A surface crowded with carboxylates and arginines poses a chemical problem: a binder must replace the water around charges of both signs while finding enough nonpolar surface to pack against. The site considered here, on a bacterial MarR family protein, was of this kind.

Target sequence: MSGRFRYRRVYDDASSADEARVLVDRVWPRGVRKEELDLTEWLREVAPSTELRQWYSHQPEKFAEFRRRYRAQLRAPDRRRAVEHLDELARRGDVVLLTATRDADHSQAAVLAEWLNERQP

Starting nanobody: EVQLVESGGGVVQPGGSLRLSCAASGFTDRIGTMYWYRQAAGIERELIASITRNGRALYVDSVKGRFTISRDNSENTMYLQMNSLRAEDTGLYYCAARLGFTPISNLYWGQGTLVTVSS

Predicted structure:
């Protein structure tokens, strides 16, 4: 069974009627109007901590350690309801995780999609 | 603060129809996605439909094609049109709303309206 979570940059958007659209950046994307994204949710609380984001600074050579630390954050109690909500959305169809991050393949959205798909039955 | 009040529940025969309403009051201009949850006796509350402020609707497969969610932002009211009702649709129907950028743990909930489908 393929995973229900995918990720995409906010700017590479092709909307599907059956997908939930969830922004997972802590900070709103620069230059994007709220009305333009057709978001189901903005789940800031699932994003990496400010400290982890600043430490990573989008440096791909740090990605393996970023992934390890971010996955640990996702297991924390303060993330439980947001993760549960993402699982609820996935029961209704595909969920696309949106990020403004330039290199989406080395982003929190990629790590989150992978982690959520591992947890699906 | 937002307050949500559901109405329109009742008793109906299989194959029948009901229309639920969820009227919102308070800081309604900040309401984003609104949701319908259903809870049968002894079972966890299930998210069955949602609608964004722009009208994007999502449904679980069990209600797709039979239920239609809609919203009127000028009246701050969400609706659930339920057609071709079945006995397994029996339960308490809750509306919920997310206010702006608040954490998802802070959804606003109505008190529920009962739908009973019986012959």
């Amino acid at each position: 069974m393929s995973g229900r979570f995918r990720y995409r940059r906010v700017y590479d958007d092709a909307s599907s009627a059956d997908e939930a659209r969830v922004l997972v950046d802590r900070v709103w994307p620069r230059g994007v109007r709220k009305e333009e994204l057709d978001l189901t949710e903005w789940l800031r609380e699932v994003a990496p901590s400010t400290e982890l984001r600043q430490w990573y600074s989008h440096q791909p050579e740090k990605f393996a350690e970023f992934r390890r630390r971010y996955r640990a954050q996702l297991r924390a109690p303060d993330r439980r309801r947001a993760v549960e909500h993402l699982d609820e959305l996935a029961r209704r169809g595909d969920v696309v995780l949106l990020t403004a991050t330039r290199d989406a393949d080395h982003s929190q959205a990629a790590v989150l999609a992978e982690w959520l798909n591992e947890r699906q039955p | 603060e937002v307050q949500l009040v559901e109405s329109g529940g009742g008793v109906v025969q299989p194959g029948g129809s009901l229309r639920l309403s969820c009227a919102a009051s308070g800081f309604t201009d900040r309401i984003g996605t609104m949701y319908w949850y259903r809870q049968a006796a002894g079972i966890e509350r299930e998210l069955i439909a949602s609608i964004t402020r722009n009208g994007r609707a999502l449904y679980v497969d069990s209600v797709k094609g039979r239920f239609t969610i809609s919203r009127d932002n000028s009246e701050n009211t969400m609706y659930l049109q339920m057609n071709s009702l079945r006995a397994e649709d029996t339960g308490l129907y809750y509306c919920a709303a997310r206010l702006g950028f608040t954490p998802i743990s802070n959804l606003y909930w109505g008190q529920g309206t009962l739908v009973t489908v019986s012959s």

All structures and changes in binding described here were predicted, and none was measured. Numbering runs sequentially along each chain and follows no antibody scheme. Each variant was compared with the baseline, the best design up to that point.

The first variant combined T102G and I104D in the binder's CDR3. Thr102 had no steady contact, while Ile104 lay against target Leu43, Arg81, Ala82 and His85 and hydrogen-bonded through its backbone to Glu45. The predicted effect was positive, and both mutations entered the baseline. Neither new residue held a contact, but binder Thr33 now packed against target Thr40, and binder Asn54 engaged target Glu35 and Asp38, while a few other contacts were lost. The nanobody may have settled differently, though neither mutation could be credited alone.

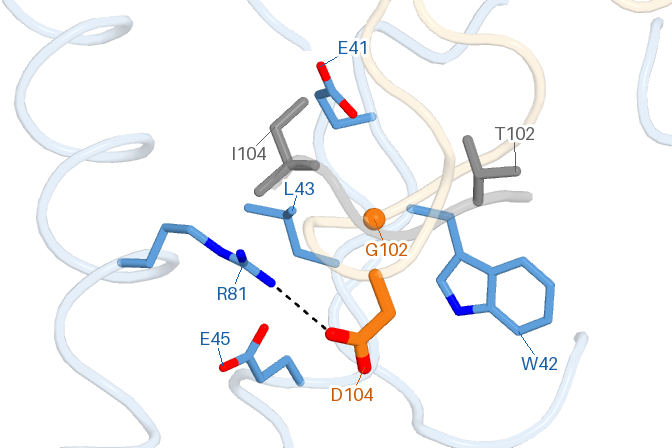
I104D and T102G near target Trp42, Leu43, Glu45 and Arg81, with old side chains gray, new ones orange and target residues blue. Throughout, dashed lines are the polar contacts of just the one model drawn; the discussion ignores those that don't recur across predictions.

Next came G100L with F101P. Binder Gly100 had no stable partner, and Phe101 rested on target Lys34 and Trp42. Predicted binding was much weaker. No reliable pose emerged, so the contacts offered no explanation.

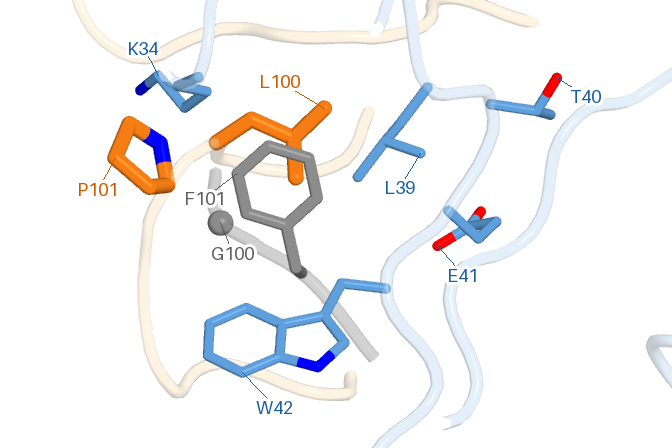
G100L and F101P laid onto the baseline pose, near target Lys34, Leu39 and Trp42.

T33W was paired with P103V. In CDR1, Thr33 packed against target Thr40 and hydrogen-bonded to its backbone, whereas binder Pro103 only grazed target Glu45. The pair was predicted to be strongly deleterious, and the complex could not be modelled with confidence. Tryptophan may have been too large for the threonine's place, although its effect was not isolated.

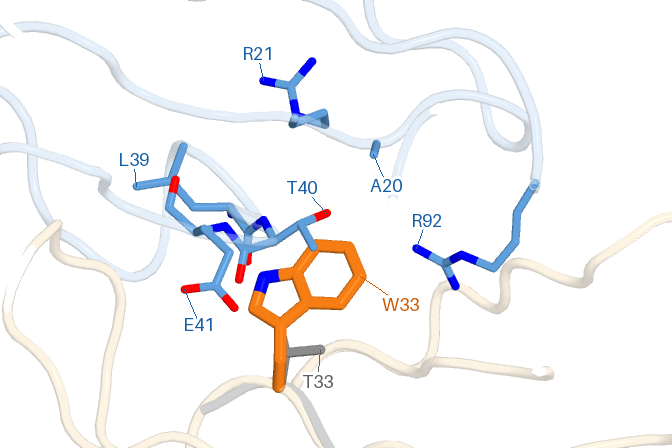
T33W laid onto the baseline pose, near target Arg21, Thr40 and Glu41.

D104A removed a binder carboxylate that had no steady target contact. It was predicted to be neutral, and Asp104 stayed. Alanine only brushed target Trp42, Leu43 and Glu45, and the result suggested that the earlier gain had not required a negative charge here.

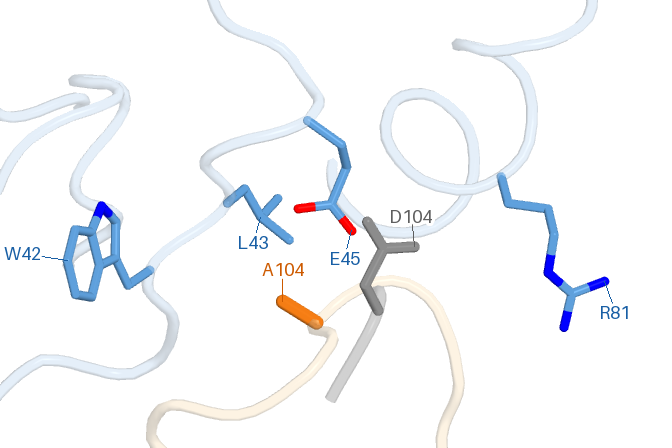
D104A beside target Trp42, Leu43, Glu45 and Arg81.

T33D and G102N replaced the binder threonine bonded to target Thr40 and a glycine without lasting contacts. This variant was expected to be a far weaker binder and had no dependable pose. A carboxylate near target Glu41 could have been repelled, but losing the flexible glycine might also have mattered.

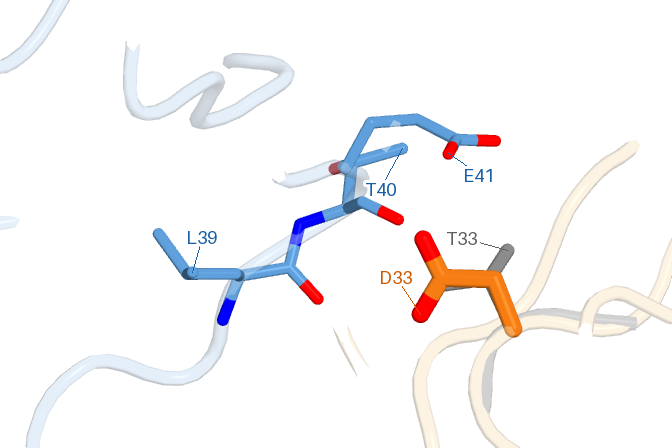
T33D laid onto the baseline pose, beside target Leu39, Thr40 and Glu41.

L99E put a charge in place of a CDR3 leucine that made no consistent contact. Predicted binding was stronger, and the mutation was carried forward. Glu99 found no steady partner either, but binder Pro103 now packed against target Arg44. The benefit was probably indirect, perhaps through the shape of the loop.

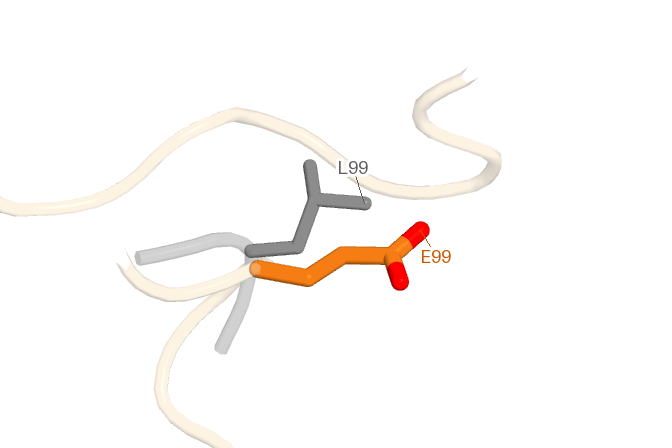
L99E, with no target residue close enough to be drawn.

In CDR2, N54V replaced an asparagine that hydrogen-bonded to the backbone of target Glu35 and leaned on Asp38. The predicted effect was negative. Valine kept the packing, and binder Phe101 gained contact with target Leu39, but the hydrogen bond disappeared. That bond, which a hydrocarbon side chain cannot supply, was the likely cost.

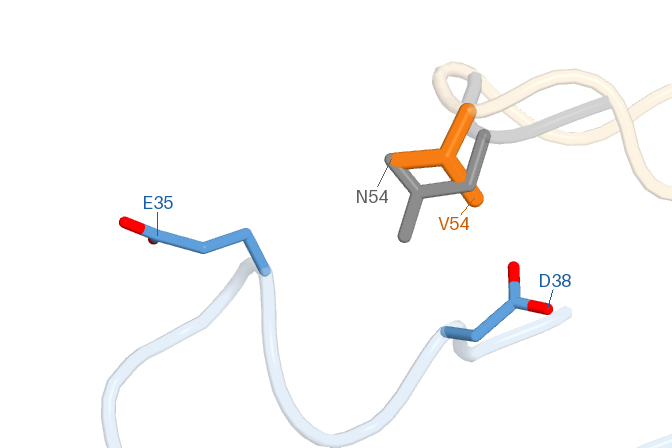
N54V beside target Glu35 and Asp38.

Y35N shortened a CDR1 residue that hydrogen-bonded to target Glu41 and lay against His85. Predicted binding fell sharply, leaving the pose uncertain. Asparagine is also polar, but it probably lacked the reach and aromatic surface to serve both partners.

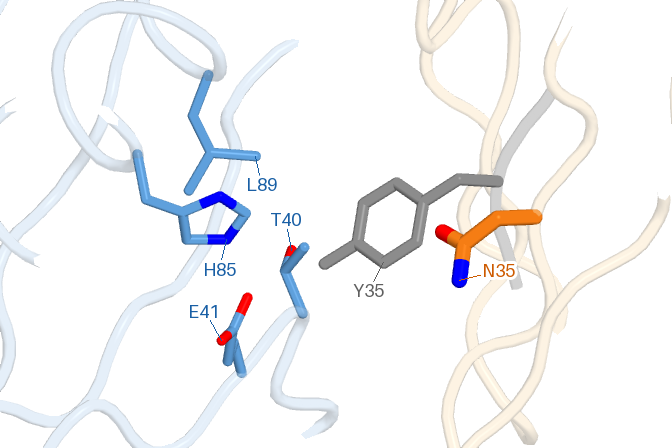
Y35N with target Thr40, Glu41, His85 and Leu89.

L58N altered a CDR2 leucine nestled among target Asp18, Glu19, Ala20 and Arg92. The mutation was predicted to be highly deleterious, and no trustworthy pose was obtained. Despite their charges, these neighbours offer methylene and methyl groups that plausibly suited leucine better than an amide.

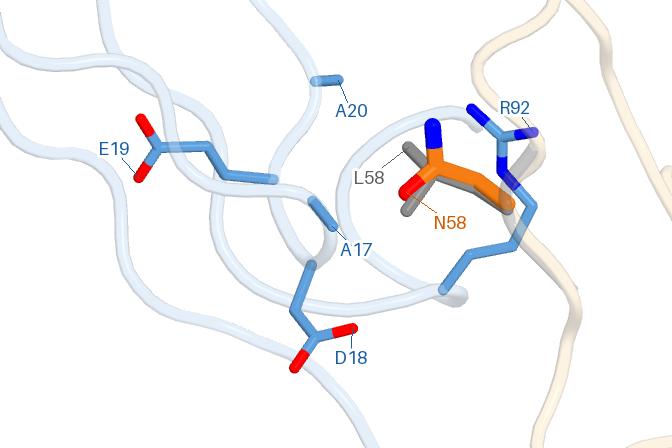
L58N laid onto the baseline pose, among target Asp18, Glu19, Ala20 and Arg92.

N54V returned together with F101P, changing the binder asparagine that engaged target Glu35 and Asp38 and the phenylalanine that rested on target Lys34. The predicted effect was strongly negative. The new residues still packed against Asp38 and Lys34, but the Glu35 hydrogen bond was gone, as was the packing of binder Arg56 on target Arg21. Since N54V alone had cost less, proline appeared to add a penalty in this setting.

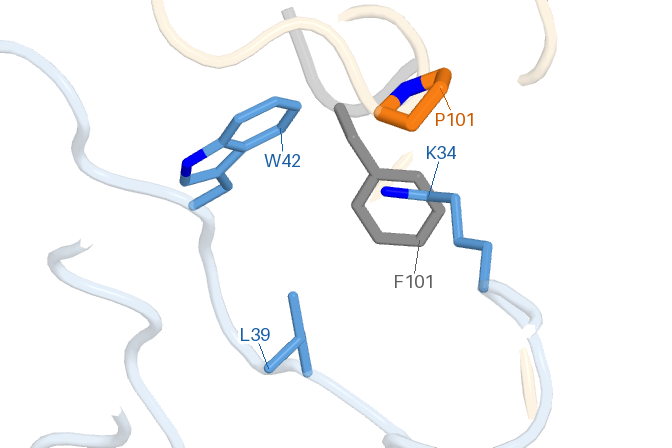
F101P near target Lys34, Leu39 and Trp42.

G100L was then combined with P103S. Binder Gly100 still lacked a steady contact, while Pro103 sat against target Trp42 and Arg44. The variant was expected to be a weaker binder. Leu100 merely skimmed Trp42, and Ser103 scarcely reached Arg44. Binder Phe101 picked up target Trp28, but binder Arg56 lost its packing on target Arg21. Loss of the proline's packing was a plausible cause, though not an isolated one.

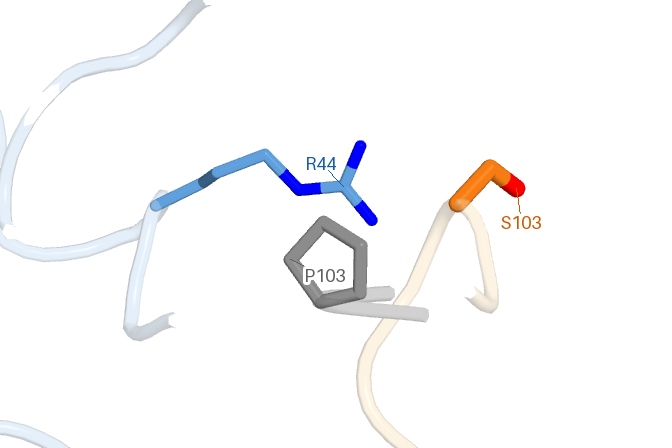
P103S beside target Arg44.

L58Q placed a longer amide where the binder leucine met target Asp18, Glu19, Ala20 and Arg92. Predicted binding was far weaker. Glutamine hydrogen-bonded to the backbones of Asp18 and Ala20 but no longer packed against Arg92. The new bonds apparently did not repay the lost nonpolar contact and the cost of stripping water from an amide.

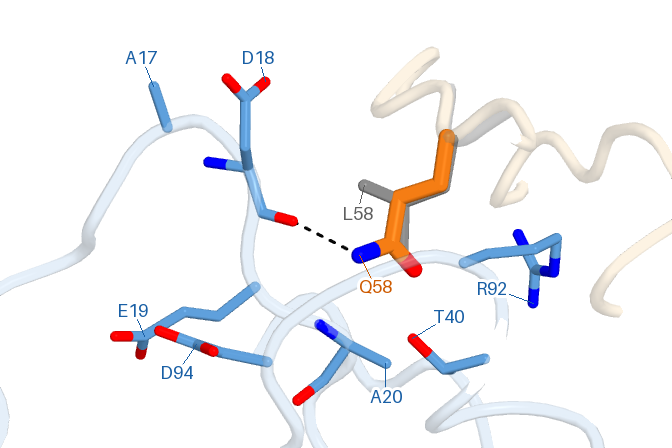
L58Q among target Asp18, Glu19, Ala20 and Arg92.

G100L and F101P were tried again, now on the baseline carrying Glu99, in which Gly100 had no steady partner and Phe101 touched target Lys34. The pair was predicted to be neutral and was not kept. Leu100 packed against target Leu39 and Trp42, and Pro101 against Trp28, Lys34 and Trp42, perhaps offsetting the lost packing of binder Arg56 on target Arg21. The same pair had fared very poorly beside Leu99, so its effect seemed to depend on the rest of the loop.

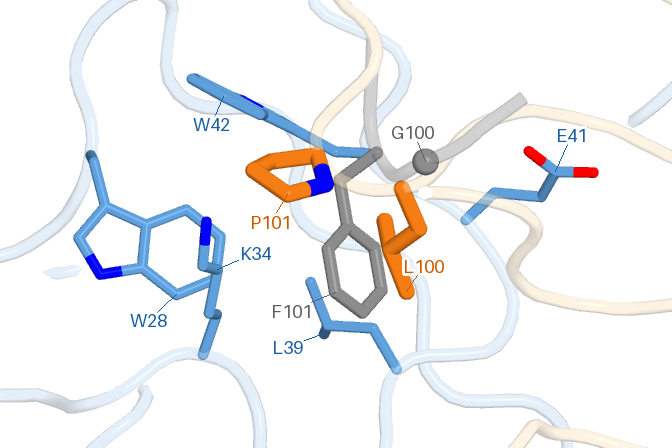
G100L and F101P near target Trp28, Lys34, Leu39 and Trp42.

R98S and F101V changed a binder arginine that formed a salt bridge with target Glu41, along with the ring resting on target Lys34. A much weaker binder was expected. Ser98 held no contact and Val101 packed against target Leu39 instead, while binder Asp104 gained a backbone hydrogen bond to target Trp42. The missing salt bridge was a likely contributor, but the two mutations were not separated.

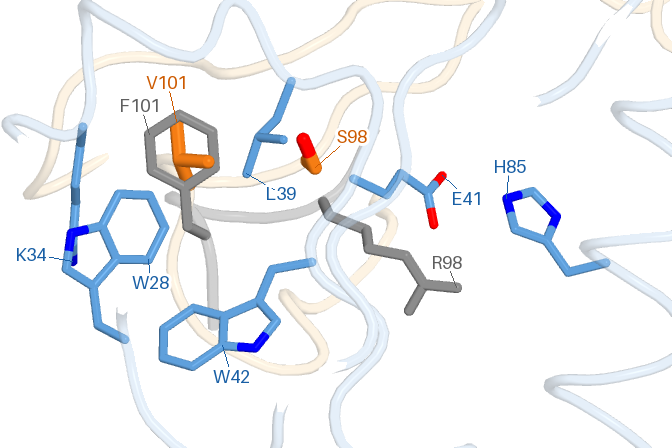
R98S and F101V near target Lys34, Leu39, Glu41 and Trp42.

F101H was paired with L107P. Binder Phe101 lay on target Lys34, and Leu107 made only glancing contact with target His85. The predicted effect was large and negative. Neither replacement kept a steady contact, although binder Asn106 gained a hydrogen bond to target Arg81. Lost packing or a backbone constrained by proline could have been responsible.

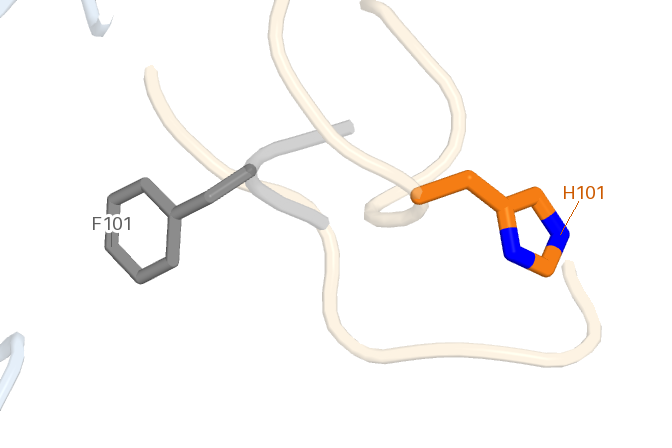
F101H, with no target residue near enough to be shown.

A57T enlarged a CDR2 alanine that lightly touched target Ala17. It was predicted to be strongly deleterious. Threonine made the same slight contact, so the contacts did not explain the result.

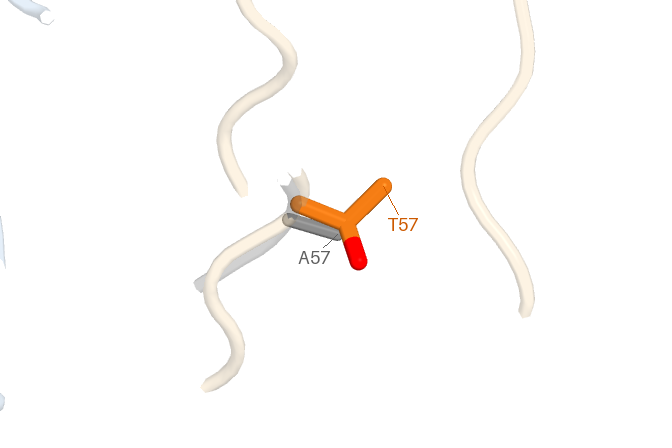
A57T, with no target residue within drawing distance.

The best design overall carried L99E, T102G and I104D. Its predicted binding was far stronger than that of the starting nanobody, and its interface was modelled with moderate confidence.

Final nanobody: EVQLVESGGGVVQPGGSLRLSCAASGFTDRIGTMYWYRQAAGIERELIASITRNGRALYVDSVKGRFTISRDNSENTMYLQMNSLRAEDTGLYYCAAREGFGPDSNLYWGQGTLVTVSS

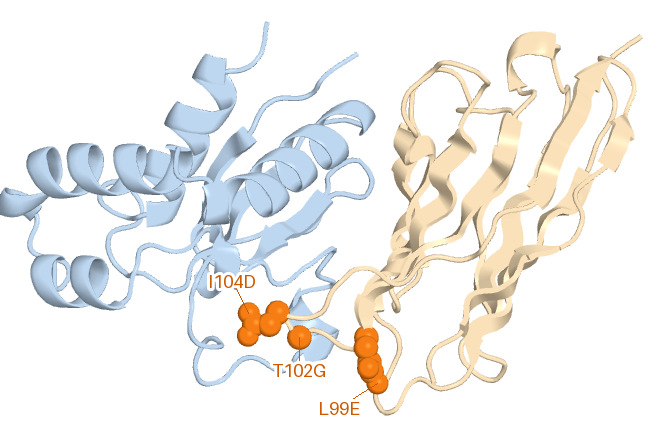
The whole final complex, with the target pale blue, the binder pale orange and the side chains changed by L99E, T102G and I104D as orange spheres.

Taken together, the predictions favored a binder that met this site's acids with well-placed polar groups: Tyr35 and Arg98 at target Glu41, an amide at position 54 for the backbone of target Glu35, and a small, uncharged Thr33 at target Thr40. They also favored nonpolar Leu58 against target Ala20 and Arg92, a small alanine at 57, and Pro103 against target Trp42 and Arg44. Support for binder positions 33, 98 and 103 came only from paired mutations. Binder Tyr37, Ser50 and Arg56 supplied further modelled bonds to target Glu88, Arg92 and Asp38, respectively, but were never varied.

The predicted gains came from CDR3 positions that ended without steady contacts, with glutamate favored at 99 and glycine at 102 alongside aspartate or alanine at 104. The predictions argued against amides at 58, shortening Tyr35, or removing the hydrogen bond at 54. They also favored keeping Phe101 against target Lys34, since its replacement was tolerated only as proline beside Glu99 and Leu100.